# Mutations in a minibinder against the DUF2087 domain-containing protein from Brachybacterium

Target sequence: MTASRDLSAPLGRARMLFSLLAVPKLRAGLAARLAGDATSAPSGPHEDPRVHGPLSRIDWLDEHGEVDLERLQETADVLALMRSDQAILEVPRLDGIPVKTEESREMSGRIARIVFERVGRERTLTEGELNAAIAMFARDTALVRRDAVDAGVLTRTSDGGAYRLADPA

Starting binder: LREFFNSLSKKERKKEFKKFVKLFKKKAKEYGKKYGPISYIKFMNRIKHAEKYEKEDESIAITLFDLLFGFFFK

Computed backbone of the complex, before any changes:
Amino acid sequence: MTASRDLSAPLGRARMLFSLLAVPKLRAGLAARLAGDATSAPSGPHEDPRVHGPLSRIDWLDEHGEVDLERLQETADVLALMRSDQAILEVPRLDGIPVKTEESREMSGRIARIVFERVGRERTLTEGELNAAIAMFARDTALVRRDAVDAGVLTRTSDGGAYRLADPA
Amino acid sequence: LREFFNSLSKKERKKEFKKFVKLFKKKAKEYGKKYGPISYIKFMNRIKHAEKYEKEDESIAITLFDLLFGFFFK
């Protein structure tokens, strides 16, 4: 049985790797394990806990330096997916947009642009149409809609019943 | 897709909605095989979201189908 696949685990694998590489002692320990120094300087019971602990959490590299290529490929595939427009559909629906207004407006603007890029950059959408489209990405559709207008990404039509890109080109 | 659906009778539109739902479900299965079952579930939920508007508001349903078509085929 193939276990249920969660994008958070493959992405967490990548985050952990970069975090390890950013710390000199952890980077050196990782390099030694990859190089096969297990025979001369293995991660043994007397290894510095500040190095051994984080290295032992790596799920793609065993104590003998053997790499789990399947898990690395899994992470590579997820990263490739995250570069595509399909990635916005893979992001968990936003149950709560951050209180910080600038971050909220950036995310809302991105959502609005993606909607119009897919339906047509020159389209005008009714409020109902826009809300339904935004609901594919976020629970608080009114917030996203208002943020996108406030950010200048969308404009309301003069009758107030519809929305379009402020700059469709 | 709007122009296509607007050219159809009510019976023809219902039939074409079902054809597009099948097409989107096939693509969601392909994504599930490539990126995992959570990706499949997320796309299936979006397809169901669009499908519910078929009876409530066809204009919204068509717009959501445009969005899904863009994600799967653009």

All structures and binding effects described here were predicted by computation, and none was measured.

## Round 1: Y to H at position 35

Binder Y35, on helix 2, rested against target L81. Histidine gave a better predicted binder, which became the parent. H35 had no steady partner, while binder K42 gained target P92 and binder F71 lost target D85. These shifts did not clearly explain the gain.

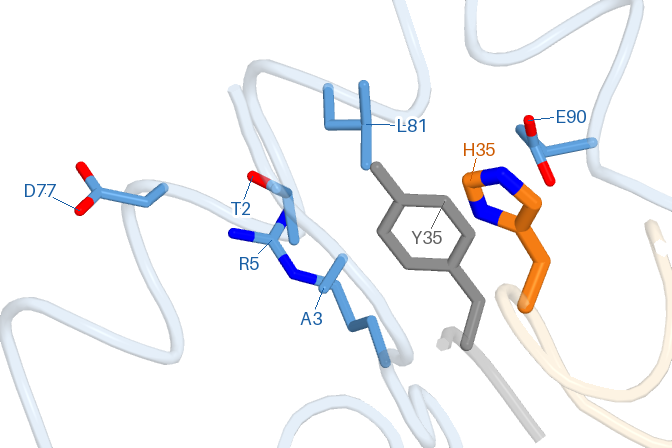
Y to H at position 35 near target R5 and L81, with the old side chain gray, the new one orange and target residues blue. Each close-up shows one of several predicted models, with close polar atoms joined by dashes; the description keeps to bonds found in a majority of the models.

## Round 2: R to Q at position 2

On helix 1, binder R2 formed a salt bridge with target E129 but lay near the like-charged target R123. Glutamine left predicted binding about the same, and the parent stayed. Q2 only grazed both residues, while binder S59 and T63 gained hydrogen bonds to target E129 and R123, respectively. Losing an attraction and a repulsion together may have evened out.

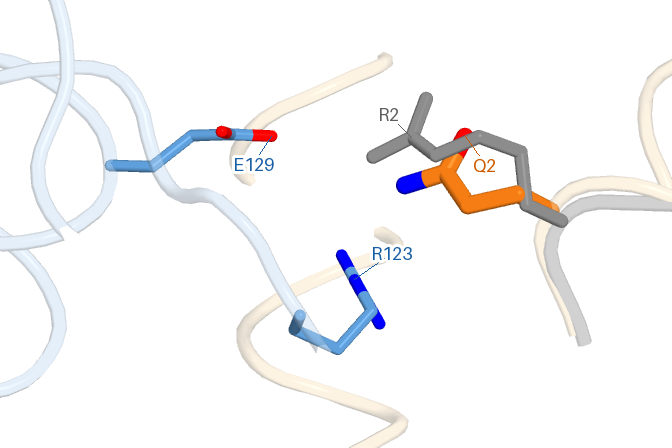
R to Q at position 2, with target R123 and E129.

## Round 3: F to I at position 71

Binder F71, on helix 4, nestled against target L89, R118 and F137. Isoleucine was expected to reduce affinity and was dropped. I71 kept R118 and F137 and made a backbone hydrogen bond to target Q86, but lost L89 as other contacts shifted. The shorter, branched side chain probably filled the pocket less well.

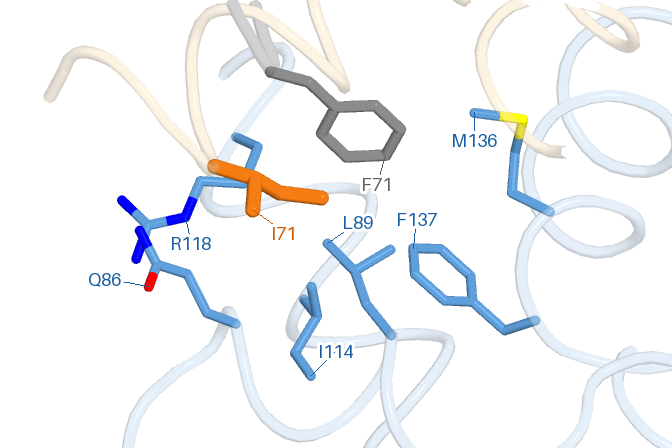
F to I at position 71, with target Q86, L89, R118 and F137.

## Round 4: R to Y at position 2

Tyrosine replaced binder R2, which sat by target E129 and R123. Predicted affinity was essentially unchanged, so arginine remained. Y2 lay against R123 and gave up the salt bridge, suggesting that this position did not need a charge.

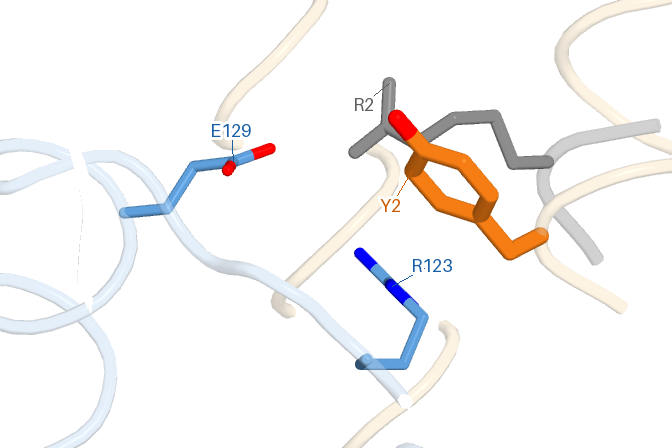
R to Y at position 2 near target R123 and E129, with the old binder laid onto the new pose.

## Round 5: F to A at position 71

This mutation removed the binder ring that met target L89, R118 and F137. The variant was predicted to bind far more weakly and was discarded. A71 merely brushed target Q86, I88 and R118, and binder L67 lost target V115 and V119. A methyl group probably left the pocket largely empty.

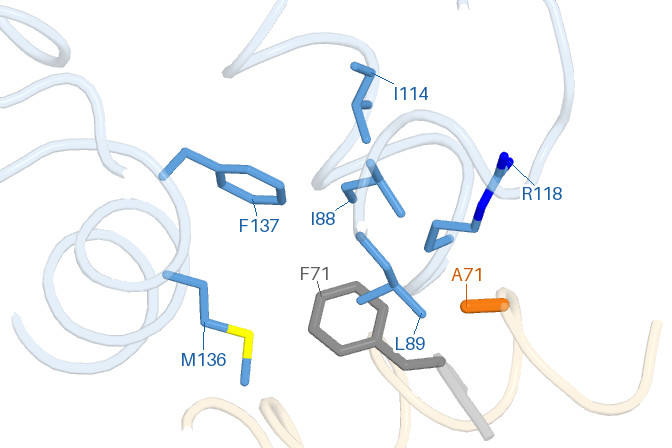
F to A at position 71, with target L89, R118 and F137.

## Round 6: L to I at position 64 and F to E at position 71

Binder L64 touched target A132, A133 and M136, and binder F71 touched target L89, R118 and F137. By the model, the double mutant was far less likely to bind, and the parent stayed. It could not be placed reliably. Burying glutamate in a hydrophobic pocket was a plausible cause, though neither mutation was tested alone.

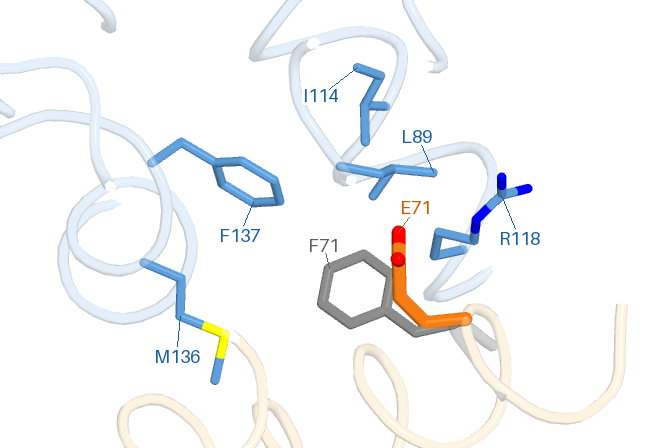
F to E at position 71, laid onto the parent's pose beside target L89, R118 and F137.

## Round 7: L to I at position 67

Binder L67, on helix 4, sat among target V115, R118, V119, A133 and M136. Isoleucine made a poorer predicted binder and was set aside. I67 kept all those neighbors except V115, so branching nearer the backbone may have cost it reach.

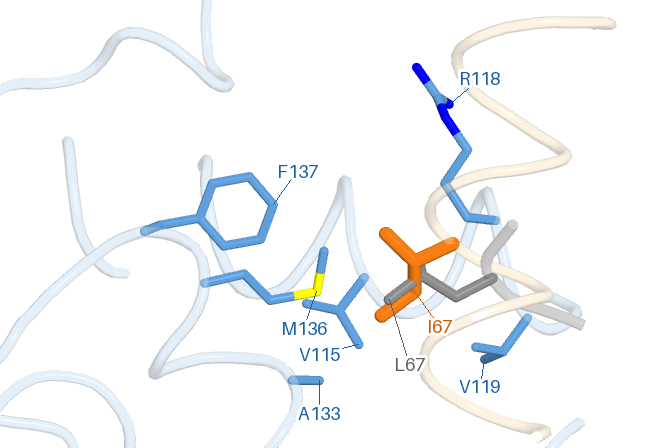
L to I at position 67, with target V115, V119, A133 and M136.

## Round 8: F to W at position 43 and I to L at position 60

Binder F43, on helix 3, skimmed target L89, while binder I60, on helix 4, met target G128 and E129. Predicted binding held about level, and neither mutation was kept. W43 settled against L89, and L60 traded G128 for target A132. Contacts with target P92 and V119 disappeared elsewhere, perhaps offsetting any gain.

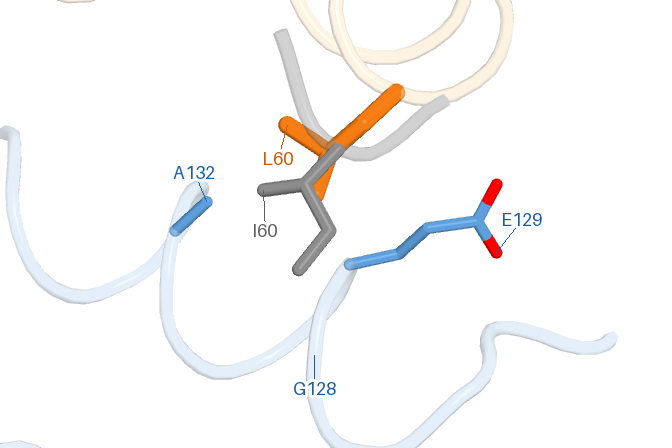
I to L at position 60, with target G128, E129 and A132.

## Round 9: L to M at position 67

Methionine replaced binder L67 amid target V115, R118, V119, A133 and M136. It was predicted to diminish binding, so leucine stayed. M67 retained every partner and added target F137, so the contacts did not explain the result. Leucine's shape may simply have fitted better.

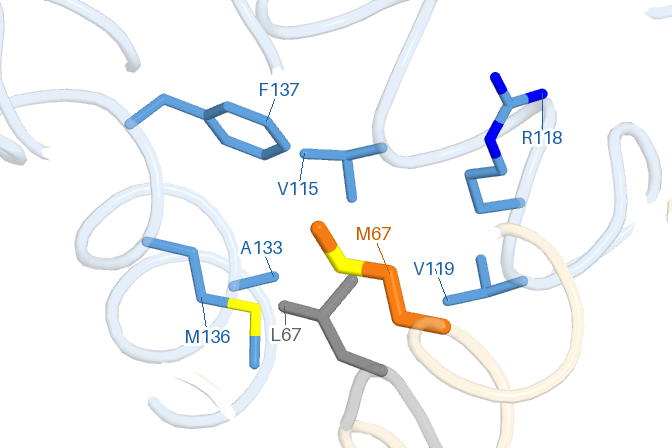
L to M at position 67, with target V115, M136 and F137.

## Round 10: L to K at position 67

Lysine took over from binder L67 in the same site, by target V115, R118 and M136. This was expected to reduce affinity sharply and was rejected. No dependable pose emerged, probably because a positive charge suited neither the hydrophobic lining nor the nearby R118.

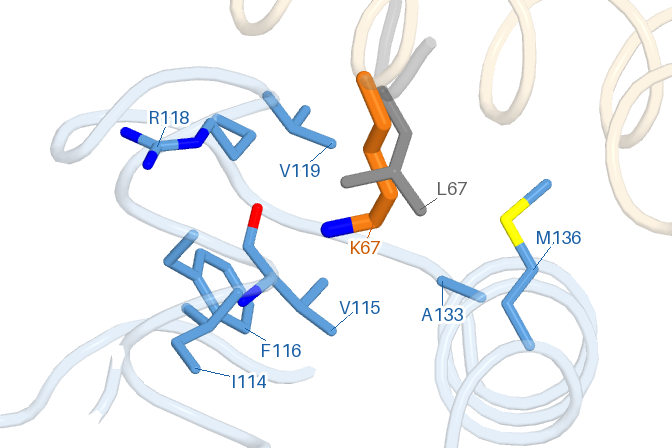
L to K at position 67, laid onto the parent's pose beside target V115, R118 and M136.

## Round 11: H to Y at position 35 and F to W at position 43

Binder H35 lacked a steady contact, and binder F43 only grazed target L89. The variant was predicted to bind more tightly and became the parent. Y35 regained target L81, while W43 lay against target E90 and hydrogen-bonded to it.

With Y35 restored, only W43 distinguished this design from the start, so tryptophan appeared beneficial in that background. Its larger ring and indole NH may explain why.

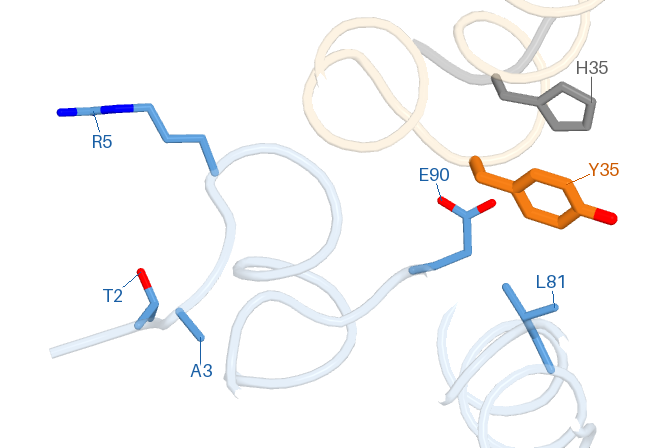
H to Y at position 35, with target R5, L81 and E90.

## Round 12: F to M at position 71

In this parent, binder F71 contacted target L89, I114, R118 and F137. Methionine was predicted to boost binding and was carried forward. M71 held L89, R118 and F137, and binder L67 regained target V119. A long, flexible hydrophobic chain may have reached L89, as isoleucine and alanine had not, while letting the helix settle better than the ring did.

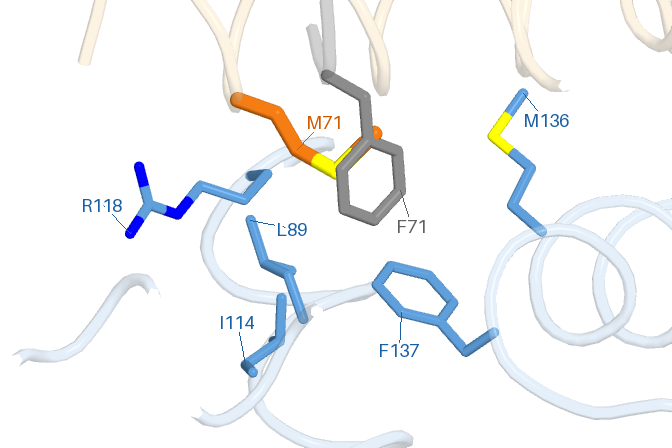
F to M at position 71, with target L89, I114, R118 and F137.

## Round 13: Y to Q at position 40 and L to R at position 68

Binder Y40 had no lasting target contact, whereas binder L68 leaned on target M136. The pair made a far poorer predicted binder and was dropped. Its placement was uncertain. A charge beside M136 may have been responsible, but losing Y40 could also have disturbed the binder's fold.

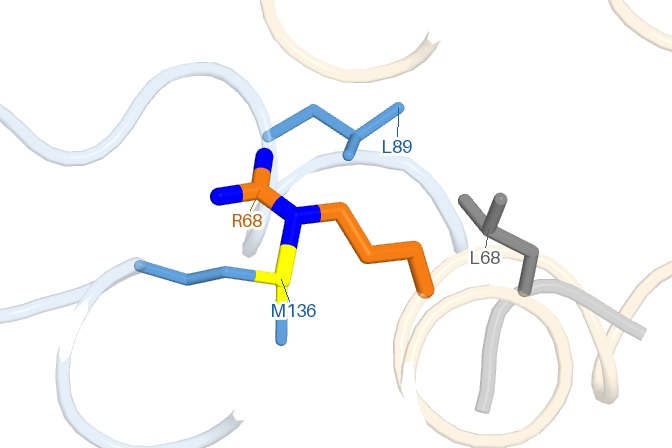
L to R at position 68, with target L89 and M136.

## Round 14: R to H at position 46

Binder R46, on helix 3, hydrogen-bonded to the backbones of target L89 and M136 and lay along target M136 and F137. The histidine variant was predicted to bind more weakly, so arginine stayed. H46 retained only the packing against M136, probably being too short to bridge those backbone sites.

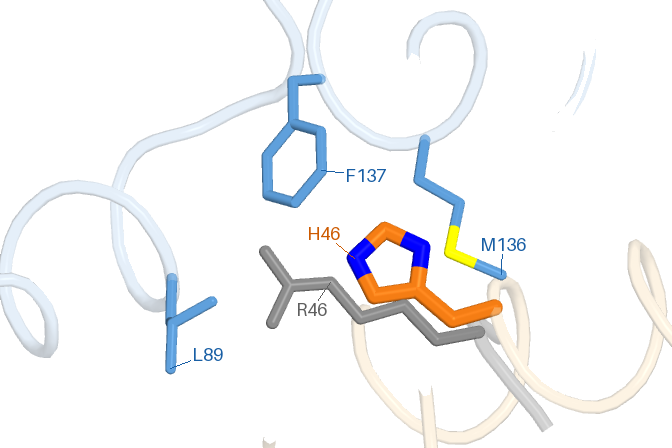
R to H at position 46, with target L89, M136 and F137.

## Round 15: A to E at position 50 and Y to L at position 53

On helix 3, binder A50 lightly touched target M136, and binder Y53 covered target A132. The model rated the variant much less likely to bind, and it was discarded. No trustworthy pose was found. Crowding a charge against M136, losing the aromatic cover, or both could have been the cause.

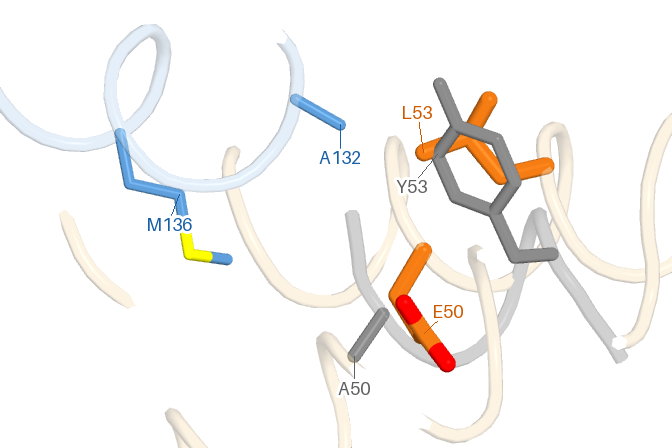
A to E at position 50 and Y to L at position 53, with target A132 and M136.

## Round 16: K to E at position 42 and L to F at position 64

Binder K42 formed a salt bridge with target E90, and binder L64 fitted against target A132, A133 and M136. Together the mutations were predicted to diminish binding greatly, and the parent stayed. The complex could not be modelled with confidence. E42 may have repelled E90 and F64 may have been too bulky, but their effects were not separated.

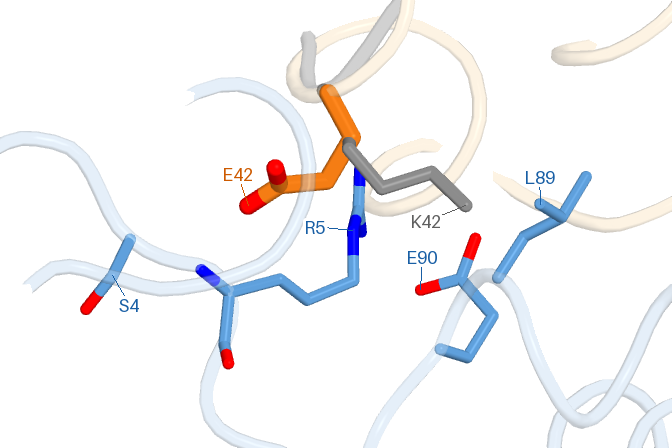
K to E at position 42, laid onto the parent's pose beside target R5 and E90.

## Round 17: L to K at position 68

Binder L68, which touched target M136, was now mutated alone. Lysine was expected to reduce affinity severely and was not kept. The variant had no reliable pose. Like round 13, this suggested that a positive charge was poorly tolerated at this hydrophobic contact.

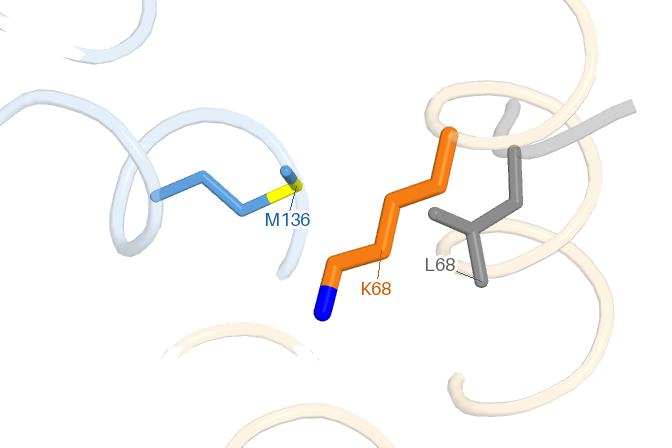
L to K at position 68, with target M136.

## The final design

The best design came from round 12 and was a far better predicted binder than the start. It carried F to W at position 43 and F to M at position 71. In its modelled complex, W43 rested on target L89 without the earlier hydrogen bond to target E90.

Final binder: LREFFNSLSKKERKKEFKKFVKLFKKKAKEYGKKYGPISYIKWMNRIKHAEKYEKEDESIAITLFDLLFGMFFK

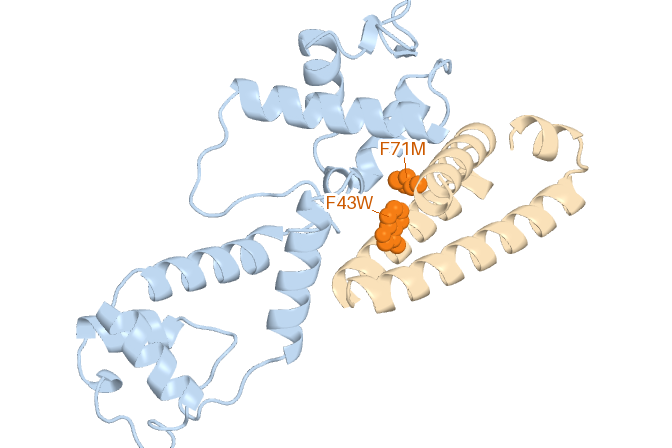
The final complex, with the target pale blue, the binder pale orange and side chains that differ from the start as orange spheres.

## What this target wants from a binder

The predictions favored well-fitted hydrophobic side chains on binder helix 4, facing the surface around target M136 and F137. Position 67 preferred leucine even to isoleucine or methionine. Position 71 needed enough nonpolar reach to meet target L89, with methionine ahead of phenylalanine. Leucine also suited positions 68 and 64, although 64 was only changed alongside other mutations.

On binder helix 3, the predictions favored arginine at 46 for hydrogen bonds to the target backbone, and tryptophan at 43 alongside Y35. Binder K42, A50 and Y53 seemed worth keeping, on the weaker evidence of paired mutations, while position 2 was tolerant. The predictions argued most strongly against a tiny side chain at 71 and against new charges in the hydrophobic face, most clearly at 67 and 68.